# Substitutions in an antibody Fv modelled against ribosomal protein eS17

A methionine lay on a helix of the target site, among aliphatic and basic residues and near a lysine- and arginine-bearing loop. The target was small ribosomal subunit protein eS17 from a Candidatus Bathyarchaeota archaeon. Every structure and outcome described here was computed, and none was measured.

Target sequence: MGKIYDSRIKGIARMLLLKYGDRFKDDYYANKEALKKIAKFRSKKLLNRVAGYITSVKSSAGKNQQEEVVEVGEG

Starting Fv: VH: QVQLEQSGAEVKKPGSSVKVSCKASGPTFTSYYLSWVRQAPGQGLEWMGRINPNSGNTNYAQKFQGRVTFTADKSTATSYMELRSLKSEDTAVYYCARSLSSGVGMDLKVWGLGTTVTVSS VL: DIVMTQSPLSLPVIPGEPASISCRSSQSFSGKYADLLLDWYLQKPGQSPQLLIYLVLLQASGVPDRFSGSGSGTDFTLTISRVEAEDVGVYYCLQNFGGGSATFGGGTKLEIK

Structure prediction before any mutation:
């Protein structure tokens, strides 16, 4: 149940990190404000969850950065 | 805001080439992708490919591979699309469009007004 | 290249009523989260296209709240909660896929009854 919703939040957050990674930092409220400048989110819940995930990734940036990188691939 | 200014309309004969320009005006040339998109009369949009103007790296749609060349001149903030061996089917409006970032995805936020290319004998 | 199929091809709507436009990819995508690289565009009569939605569901800045996107895998939907006269035009999806390449859908013409 929550894994499907978590997967979509993760996916959106990962794509935004790949697009705009240098605009985010280890600061939830700063990341929320950055996200508002990038896109309009359908709900505050979606915005808050994406901001939370991005912040958690930035918080662990100095430890291990082996993150899955998506390349669109079907020919 | 970034604006894209395209060169004027062209009338060409079959077998010739056309080179359309797209000049960016406005802030920053941080790494972005510039796509070329065409639209034949009464038809849908067709993505032709893209260029990263800073690196010169290109991706061409399979249909145009070998017939199209994208270039960019950073000193004038101008990018170019050259389409060779023109056919009547190449009659279209040619747009340049710029992504929000150089990351993944297209997200073509900024569009030129289009350049009409007519190929007729 | 991947074929993106839109339906319906033509969509007459009464102002104030909802509308839905479908976009379906001919192939599944192998990259993790790769199915999220789906945009929606509107081309109003006589104008250049404009970005409405990217990453399946994020509204571009300046886009009215009545536009929303959803979907996953190979099936995607653009929804307009209440159509306004200014929404007439042709809607296109655009899927980004491997090698930095992309393909537009065939388009859906939205018009007022």
């Amino acid at each position: 149940m929550g894994k499907i919703y978590d997967s979509r939040i993760k996916g959106i957050a990962r794509m935004l990190l790949l697009k705009y990674g240098d605009r985010f930092k280890d600061d939830y409220y700063a990341n929320k404000e950055a996200l508002k400048k990038i896109a309009k989110f359908r709900s505050k819940k979606l915005l808050n969850r994406v901001a939370g995930y991005i912040t958690s990734v930035k918080s662990s940036a100095g430890k291990n950065q082996q993150e899955e990188v998506v390349e669109v691939g079907e020919g | 805001q970034v604006q894209l200014e395209q060169s004027g309309a062209e009338v060409k004969k079959p077998g010739s080439s056309v080179k359309v320009s797209c000049k960016a005006s406005g802030p920053t040339f941080t790494s972005y992708y510039l796509s070329w998109v065409r639209q034949a009369p009464g038809q849908g949009l067709e993505w032709m490919g893209r260029i990263n103007p800073n690196s010169g790296n290109t991706n061409y749609a399979q249909k145009f591979q070998g017939r199209v060349t994208f270039t960019a001149d950073k000193s004038t903030a101008t990018s170019y699309m050259e389409l060779r061996s023109l056919k009547s089917e190449d009659t279209a409006v040619y747009y340049c469009a710029r992504s929000l970032s150089s990351g993944v995805g297209m997200d073509l936020k900024v569009w030129g007004l289009g350049t009409t290319v007519t190929v007729s004998s | 290249d991947i074929v993106m199929t839109q339906s319906p091809l033509s969509l007459p709507v009464i102002p104030g009523e909802p509308a839905s436009i479908s976009c379906r990819s001919s192939q599944s995508f192998s990259g993790k989260y790769a199915d999220l690289l789906l945009d929606w565009y509107l081309q109003k009569p006589g104008q250049s296209p404009q970005l409405l939605i990217y990453l399946v569901l994020l509204q571009a800045s300046g886009v009215p709240d009545r536009f929303s996107g959803s979907g996953s895998g190979t099936d995607f939907t653009l929804t307009i909660s209440r159509v306004e006269a200014e929404d007439v035009g042709v809607y296109y999806c655009l899927q980004n896929f491997g090698g930095g390449s992309a393909t537009f859908g065939g388009g859906t013409k939205l018009e007022i009854k």

Numbering ran sequentially along each chain, without an antibody scheme. Initially, light-chain CDR-L1 and CDR-L2 covered the target helix around Met15, CDR-L2 and nearby framework met the loop around target Lys40, and heavy-chain CDR-H3 lay beside target Lys19. Each round was compared with the current lead, the best design up to that point.

## Round 1: light-chain Leu55 to Gln

Leu55 to Gln was predicted to make the Fv bind far worse, and was dropped. This CDR-L2 leucine had rested against target Met15, Leu16 and Lys19, whereas the variant could not be placed with confidence. A polar amide probably suited that largely hydrophobic surface poorly.

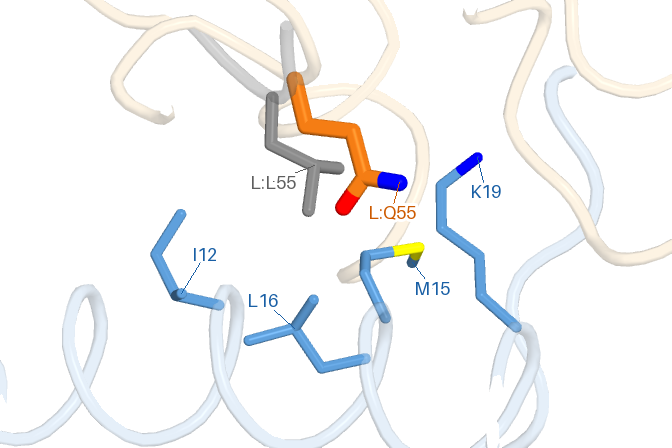
Light-chain Leu55 to Gln, overlaid on the earlier pose by target Ile12, Met15, Leu16 and Lys19, with the old side chain gray, the new one orange and target residues blue. Throughout, dashed lines are the polar contacts of just the one model drawn; the text goes by what most predictions agree on, which may be fewer bonds.

## Round 2: light-chain Ser30 to Arg

For Ser30 to Arg, the computed binding call was essentially unchanged, so serine stayed. Neither residue held a steady contact from this CDR-L1 position. Salt bridges appeared elsewhere, from heavy-chain Arg50 to target Glu74 and light-chain Lys32 to target Glu67, without evident benefit.

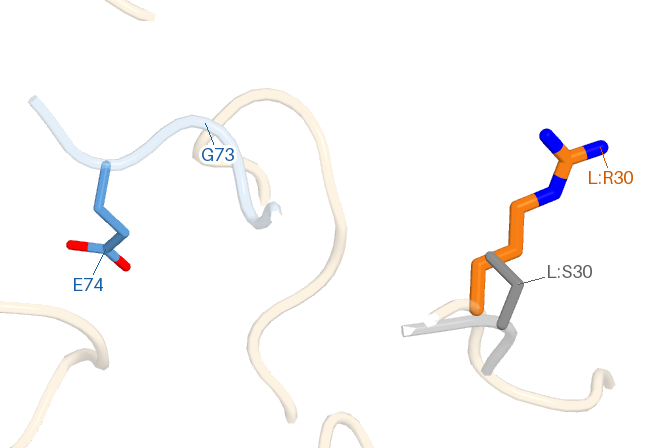
Light-chain Ser30 to Arg, with target Gly73 and Glu74.

## Round 3: light-chain Gln59 to Leu

With Gln59 to Leu, predicted affinity rose, and the variant became the current lead. Both CDR-L2 residues packed against target Lys40 and shared a backbone-to-backbone hydrogen bond with it. Leucine may have better matched the lysine's aliphatic stem, although the contacts themselves showed no difference.

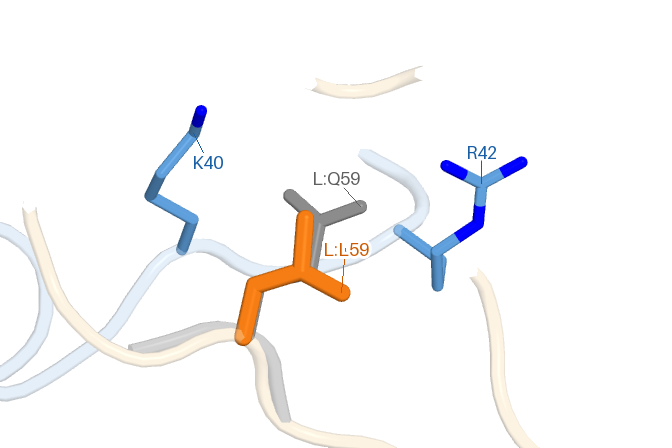
Light-chain Gln59 to Leu, with target Lys40 and Arg42.

## Round 4: heavy-chain Gly105 to Val

In the modelled complex, Gly105 to Val sharply reduced affinity and was discarded. The CDR-H3 glycine had only grazed target Lys19. Valine pressed against Met15 and Lys19, but the pose moved, and heavy-chain Val104 lost its packing on target Leu18 and its backbone hydrogen bond to Lys19. The loop seemed unable to accommodate a side chain here without rearranging.

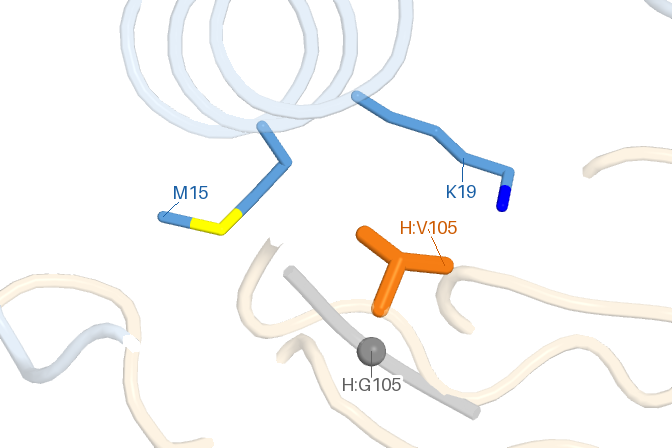
Heavy-chain Gly105 to Val, with target Met15 and Lys19 and the old binder overlaid on the new pose.

## Round 5: heavy-chain Val104 to Glu

No real effect on affinity was expected from Val104 to Glu, and valine was retained. Glutamate gave up the packing against target Leu18 but kept the backbone hydrogen bond to Lys19, suggesting that the main chain mattered more here.

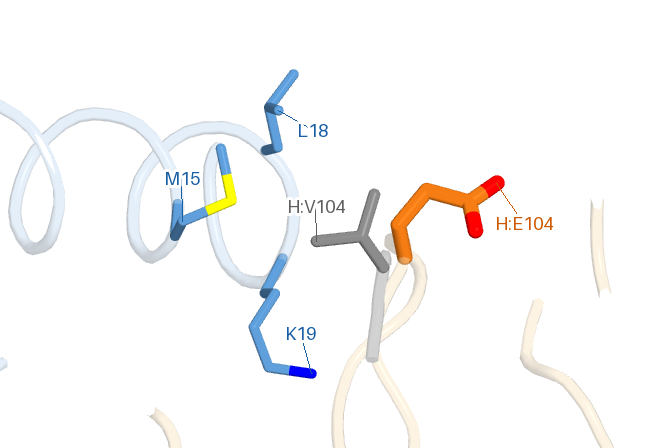
Heavy-chain Val104 to Glu, with target Met15, Leu18 and Lys19.

## Round 6: heavy-chain Gly105 to Phe

Gly105 to Phe made the Fv bind worse in the prediction, so glycine remained. The ring reached target Met15, Leu18 and Lys19, yet the pose shifted and heavy-chain Val104 again lost its hydrogen bond to Lys19. Since the smaller valine had cost more, bulk alone was no explanation; glycine's backbone freedom may have mattered.

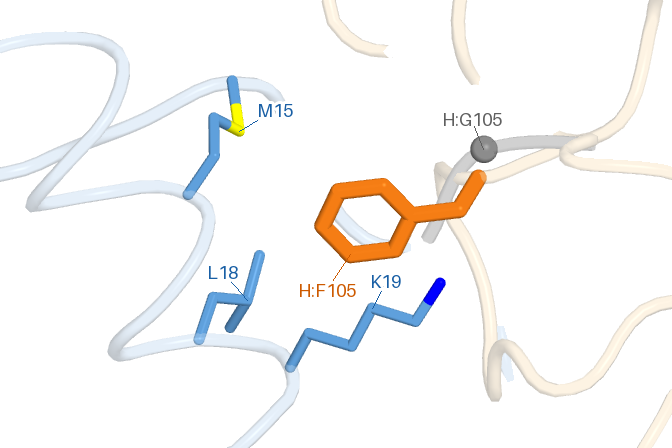
Heavy-chain Gly105 to Phe, with target Met15, Leu18 and Lys19 and the old binder overlaid on the new pose.

## Round 7: light-chain Tyr33 to Thr

The computed call for Tyr33 to Thr was weakened binding, and it was set aside. The CDR-L1 tyrosine had spanned target Lys10, Gly11, Arg14 and Met15, while threonine reached only Met15. The pose moved, and light-chain Leu36 left target Ile12. A broad ring probably covered this helix face better.

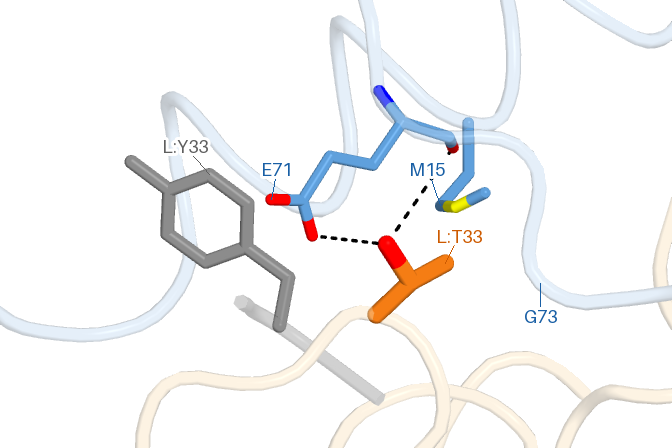
Light-chain Tyr33 to Thr, with target Met15, Glu71 and Gly73 and the old binder overlaid on the new pose.

## Round 8: heavy-chain Gly103 to Tyr

With Gly103 to Tyr, modelled affinity fell, and the current lead stood. Glycine had brushed target Leu18 and Lys19, but tyrosine found no lasting contact. The larger residue may have hindered the close approach of CDR-H3.

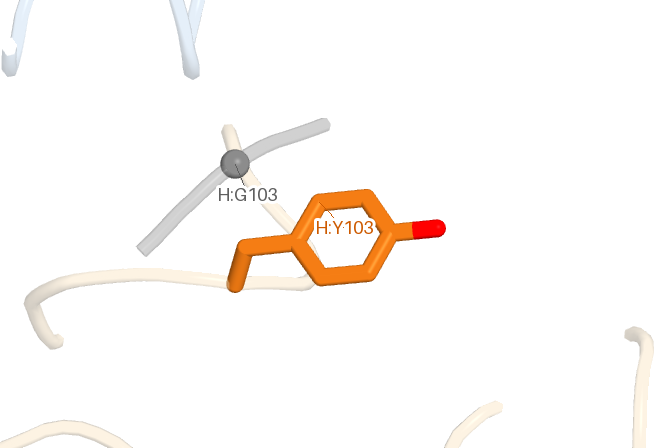
Heavy-chain Gly103 to Tyr, with the old binder overlaid on the new pose and no target residue near enough to draw.

## Round 9: light-chain Leu37 to Asn

Leu37 to Asn was predicted to enhance affinity and was carried forward. The CDR-L1 leucine had packed against target Met15, whereas asparagine only skimmed Met15 and Lys19. These lighter contacts did not explain the gain, though a polar amide plausibly suited the neighbourhood of a lysine.

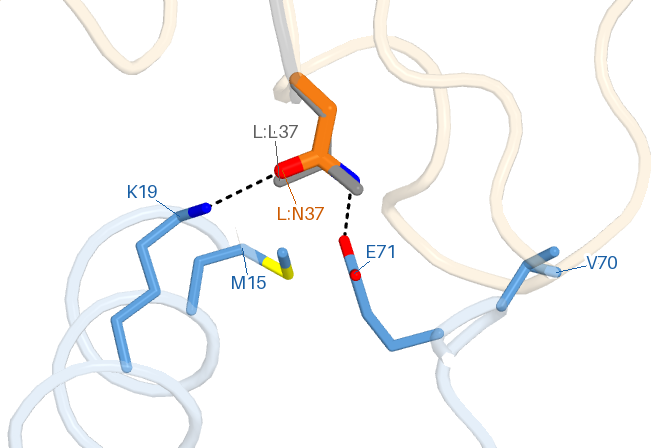
Light-chain Leu37 to Asn, with target Met15, Lys19, Val70 and Glu71 and the old binder overlaid on the new pose.

## Round 10: light-chain Asn96 to Glu

The predicted effect of Asn96 to Glu on affinity was detrimental, and it was not kept. Neither CDR-L3 residue engaged the target steadily, and heavy-chain Val104 gained packing on target Met15, so the contacts left the loss unexplained.

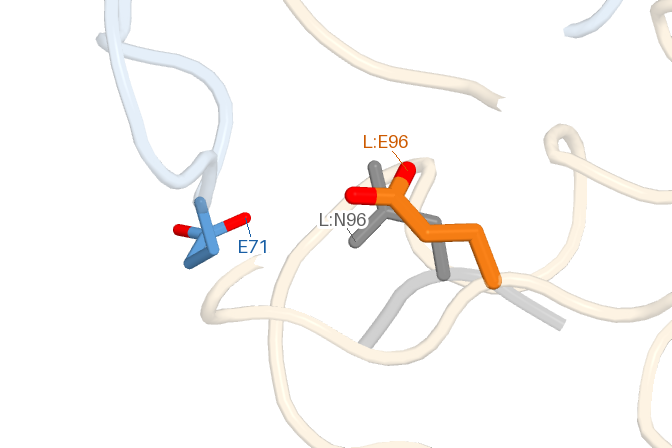
Light-chain Asn96 to Glu, with target Glu71.

## Round 11: heavy-chain Ser101 to Phe

Ser101 to Phe was expected to make the Fv bind worse, so serine stayed. Both residues lay against target Lys19 and Tyr20, but heavy-chain Leu100 lost its backbone hydrogen bond to target Arg23. The ring may have nudged CDR-H3 out of place.

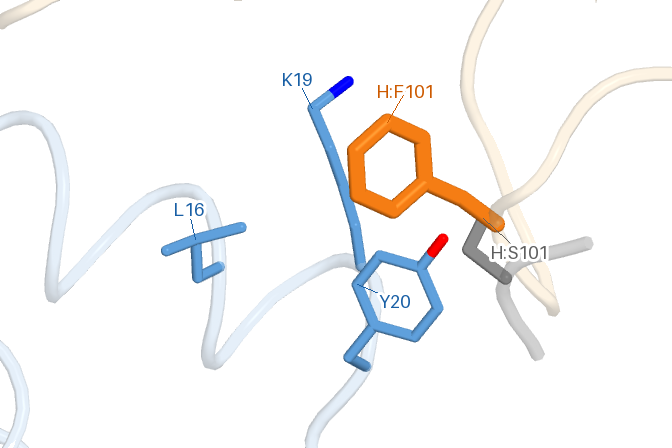
Heavy-chain Ser101 to Phe, with target Leu16, Lys19 and Tyr20.

## Round 12: light-chain Tyr54 to Ile

For Tyr54 to Ile, the computed call was improved binding, giving a new current lead. The framework tyrosine had hydrogen-bonded to the backbone of target Ile38 and packed against Ala39; isoleucine made only glancing contact with either. A smaller aliphatic residue perhaps let the surfaces settle together, but the contacts alone did not account for the gain.

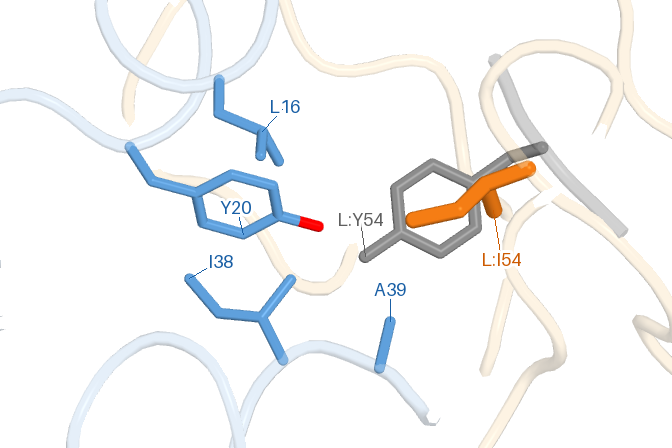
Light-chain Tyr54 to Ile, with target Leu16, Tyr20, Ile38 and Ala39.

## Round 13: heavy-chain Leu100 to Phe

With Leu100 to Phe, predicted affinity stayed about where it was, and leucine was kept. Both CDR-H3 residues bonded to target Arg23 through their backbone, which probably left the ring little to contribute.

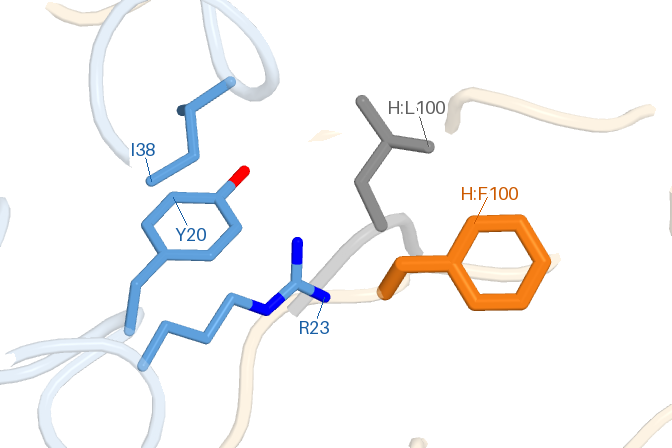
Heavy-chain Leu100 to Phe, with target Tyr20, Arg23 and Ile38.

## Round 14: light-chain Gly98 to Val

Gly98 to Val was roughly affinity-neutral in the modelled complex and was not adopted. Valine reached from CDR-L3 to target Leu18, where glycine had made no steady contact. As in round 5, packing on Leu18 appeared to count for little.

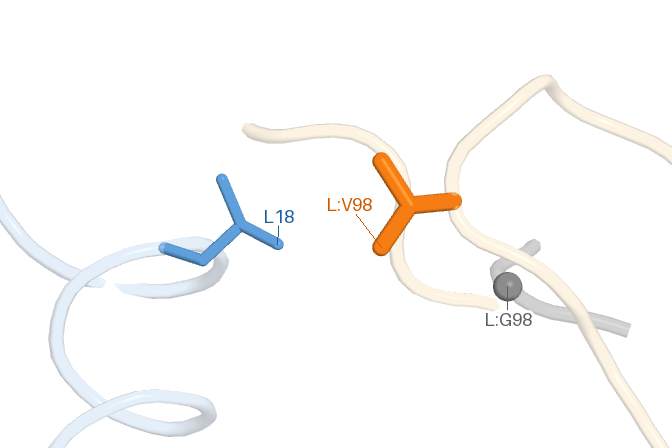
Light-chain Gly98 to Val, with target Leu18.

## Round 15: heavy-chain Ser102 to Asn

No appreciable effect on affinity was predicted for Ser102 to Asn, and serine remained. Asparagine preserved the hydrogen bond to target Asp22 and added a backbone-to-backbone bond with Lys19. Either small polar residue seemed adequate here.

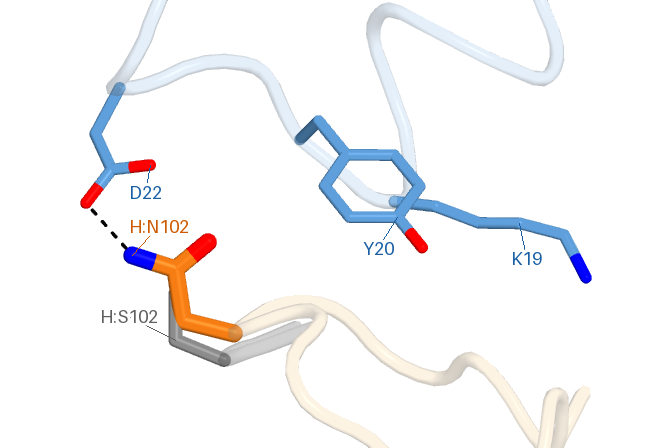
Heavy-chain Ser102 to Asn, with target Lys19, Tyr20 and Asp22 and the old binder overlaid on the new pose.

## Round 16: light-chain Leu36 to Asp

Leu36 to Asp made the Fv bind far worse in the prediction and was dropped. The CDR-L1 leucine had nestled against target Arg8, Gly11, Ile12 and Met15; aspartate held none of these. Light-chain Tyr33 also left target Lys10 and Arg14, and light-chain Leu55 left target Lys19. Despite the basic residues nearby, a carboxylate probably could not replace a hydrophobic anchor.

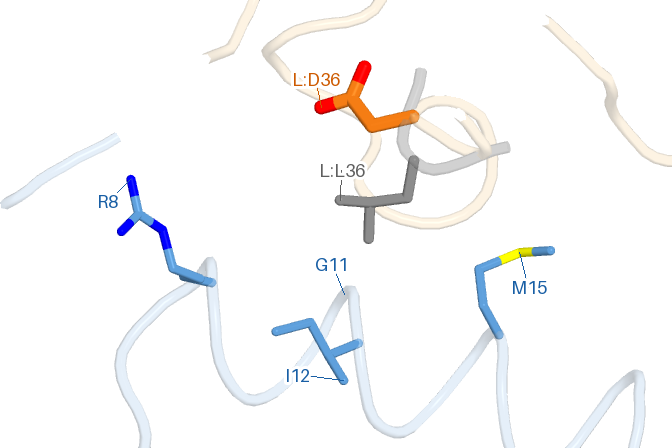
Light-chain Leu36 to Asp, with target Arg8, Gly11, Ile12 and Met15.

## Round 17: heavy-chain Leu100 to Glu

The computed binding call for Leu100 to Glu was about unchanged, leaving the current lead in place. The backbone hydrogen bond to target Arg23 persisted and no salt bridge formed. Together with phenylalanine, this suggested a position tolerant of varied side chains.

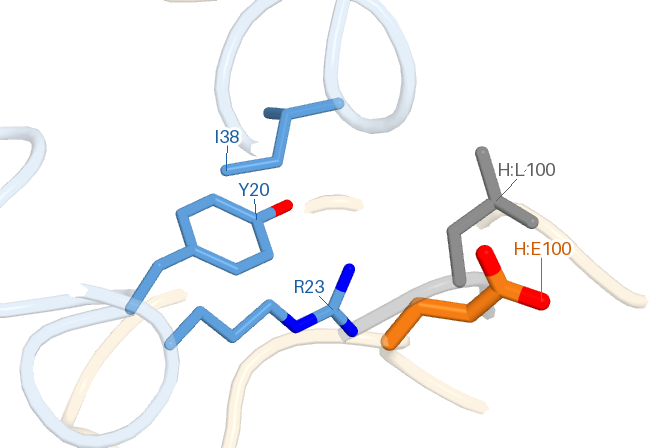
Heavy-chain Leu100 to Glu, with target Tyr20, Arg23 and Ile38.

## Round 18: light-chain Ile54 to Leu

With Ile54 to Leu, expected affinity held about level, so isoleucine stayed. Leucine grazed only target Ala39, where isoleucine had also brushed Ile38, and heavy-chain Asp107 gained packing on target Tyr20. Either aliphatic isomer apparently served.

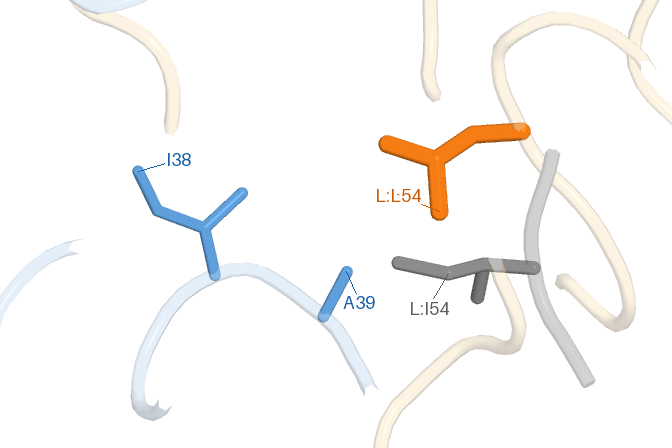
Light-chain Ile54 to Leu, with target Ile38 and Ala39.

## The final design

The best design carried light-chain Leu37 to Asn, Tyr54 to Ile and Gln59 to Leu. It was predicted to bind far better than the start, with a confidently modelled interface in which light-chain Asn37 hydrogen-bonded to target Lys19.

Final Fv: VH: QVQLEQSGAEVKKPGSSVKVSCKASGPTFTSYYLSWVRQAPGQGLEWMGRINPNSGNTNYAQKFQGRVTFTADKSTATSYMELRSLKSEDTAVYYCARSLSSGVGMDLKVWGLGTTVTVSS VL: DIVMTQSPLSLPVIPGEPASISCRSSQSFSGKYADLNLDWYLQKPGQSPQLLIILVLLLASGVPDRFSGSGSGTDFTLTISRVEAEDVGVYYCLQNFGGGSATFGGGTKLEIK

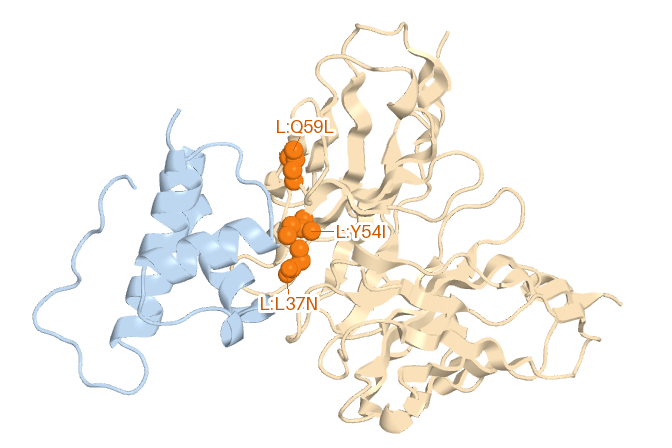
The final complex, with the target pale blue, the binder pale orange and side chains differing from the start as orange spheres.

## What the predictions favored

On the target helix around Ile12, Met15 and Leu16, the predictions favored hydrophobic cover from light-chain Leu36 and Leu55, with the ring of light-chain Tyr33 alongside. Polar or charged replacements for those leucines were very costly. Nearer target Lys19, however, light-chain position 37 did better with asparagine.

At the target loop, they favored an aliphatic residue over tyrosine at light-chain position 54 and leucine at 59, against target Lys40. Light-chain Asp65 also formed a salt bridge with that lysine, though it was never varied.

In heavy-chain CDR-H3, they favored Gly103, Gly105 and a small Ser101, while positions 100, 102 and 104 tolerated the replacements tried, keeping their hydrogen bonds. The changes to avoid were polarity in the light-chain hydrophobic anchors, a short side chain at light-chain 33, glutamate at light-chain 96, and added bulk at heavy-chain 101, 103 or 105, even when it brought new contacts.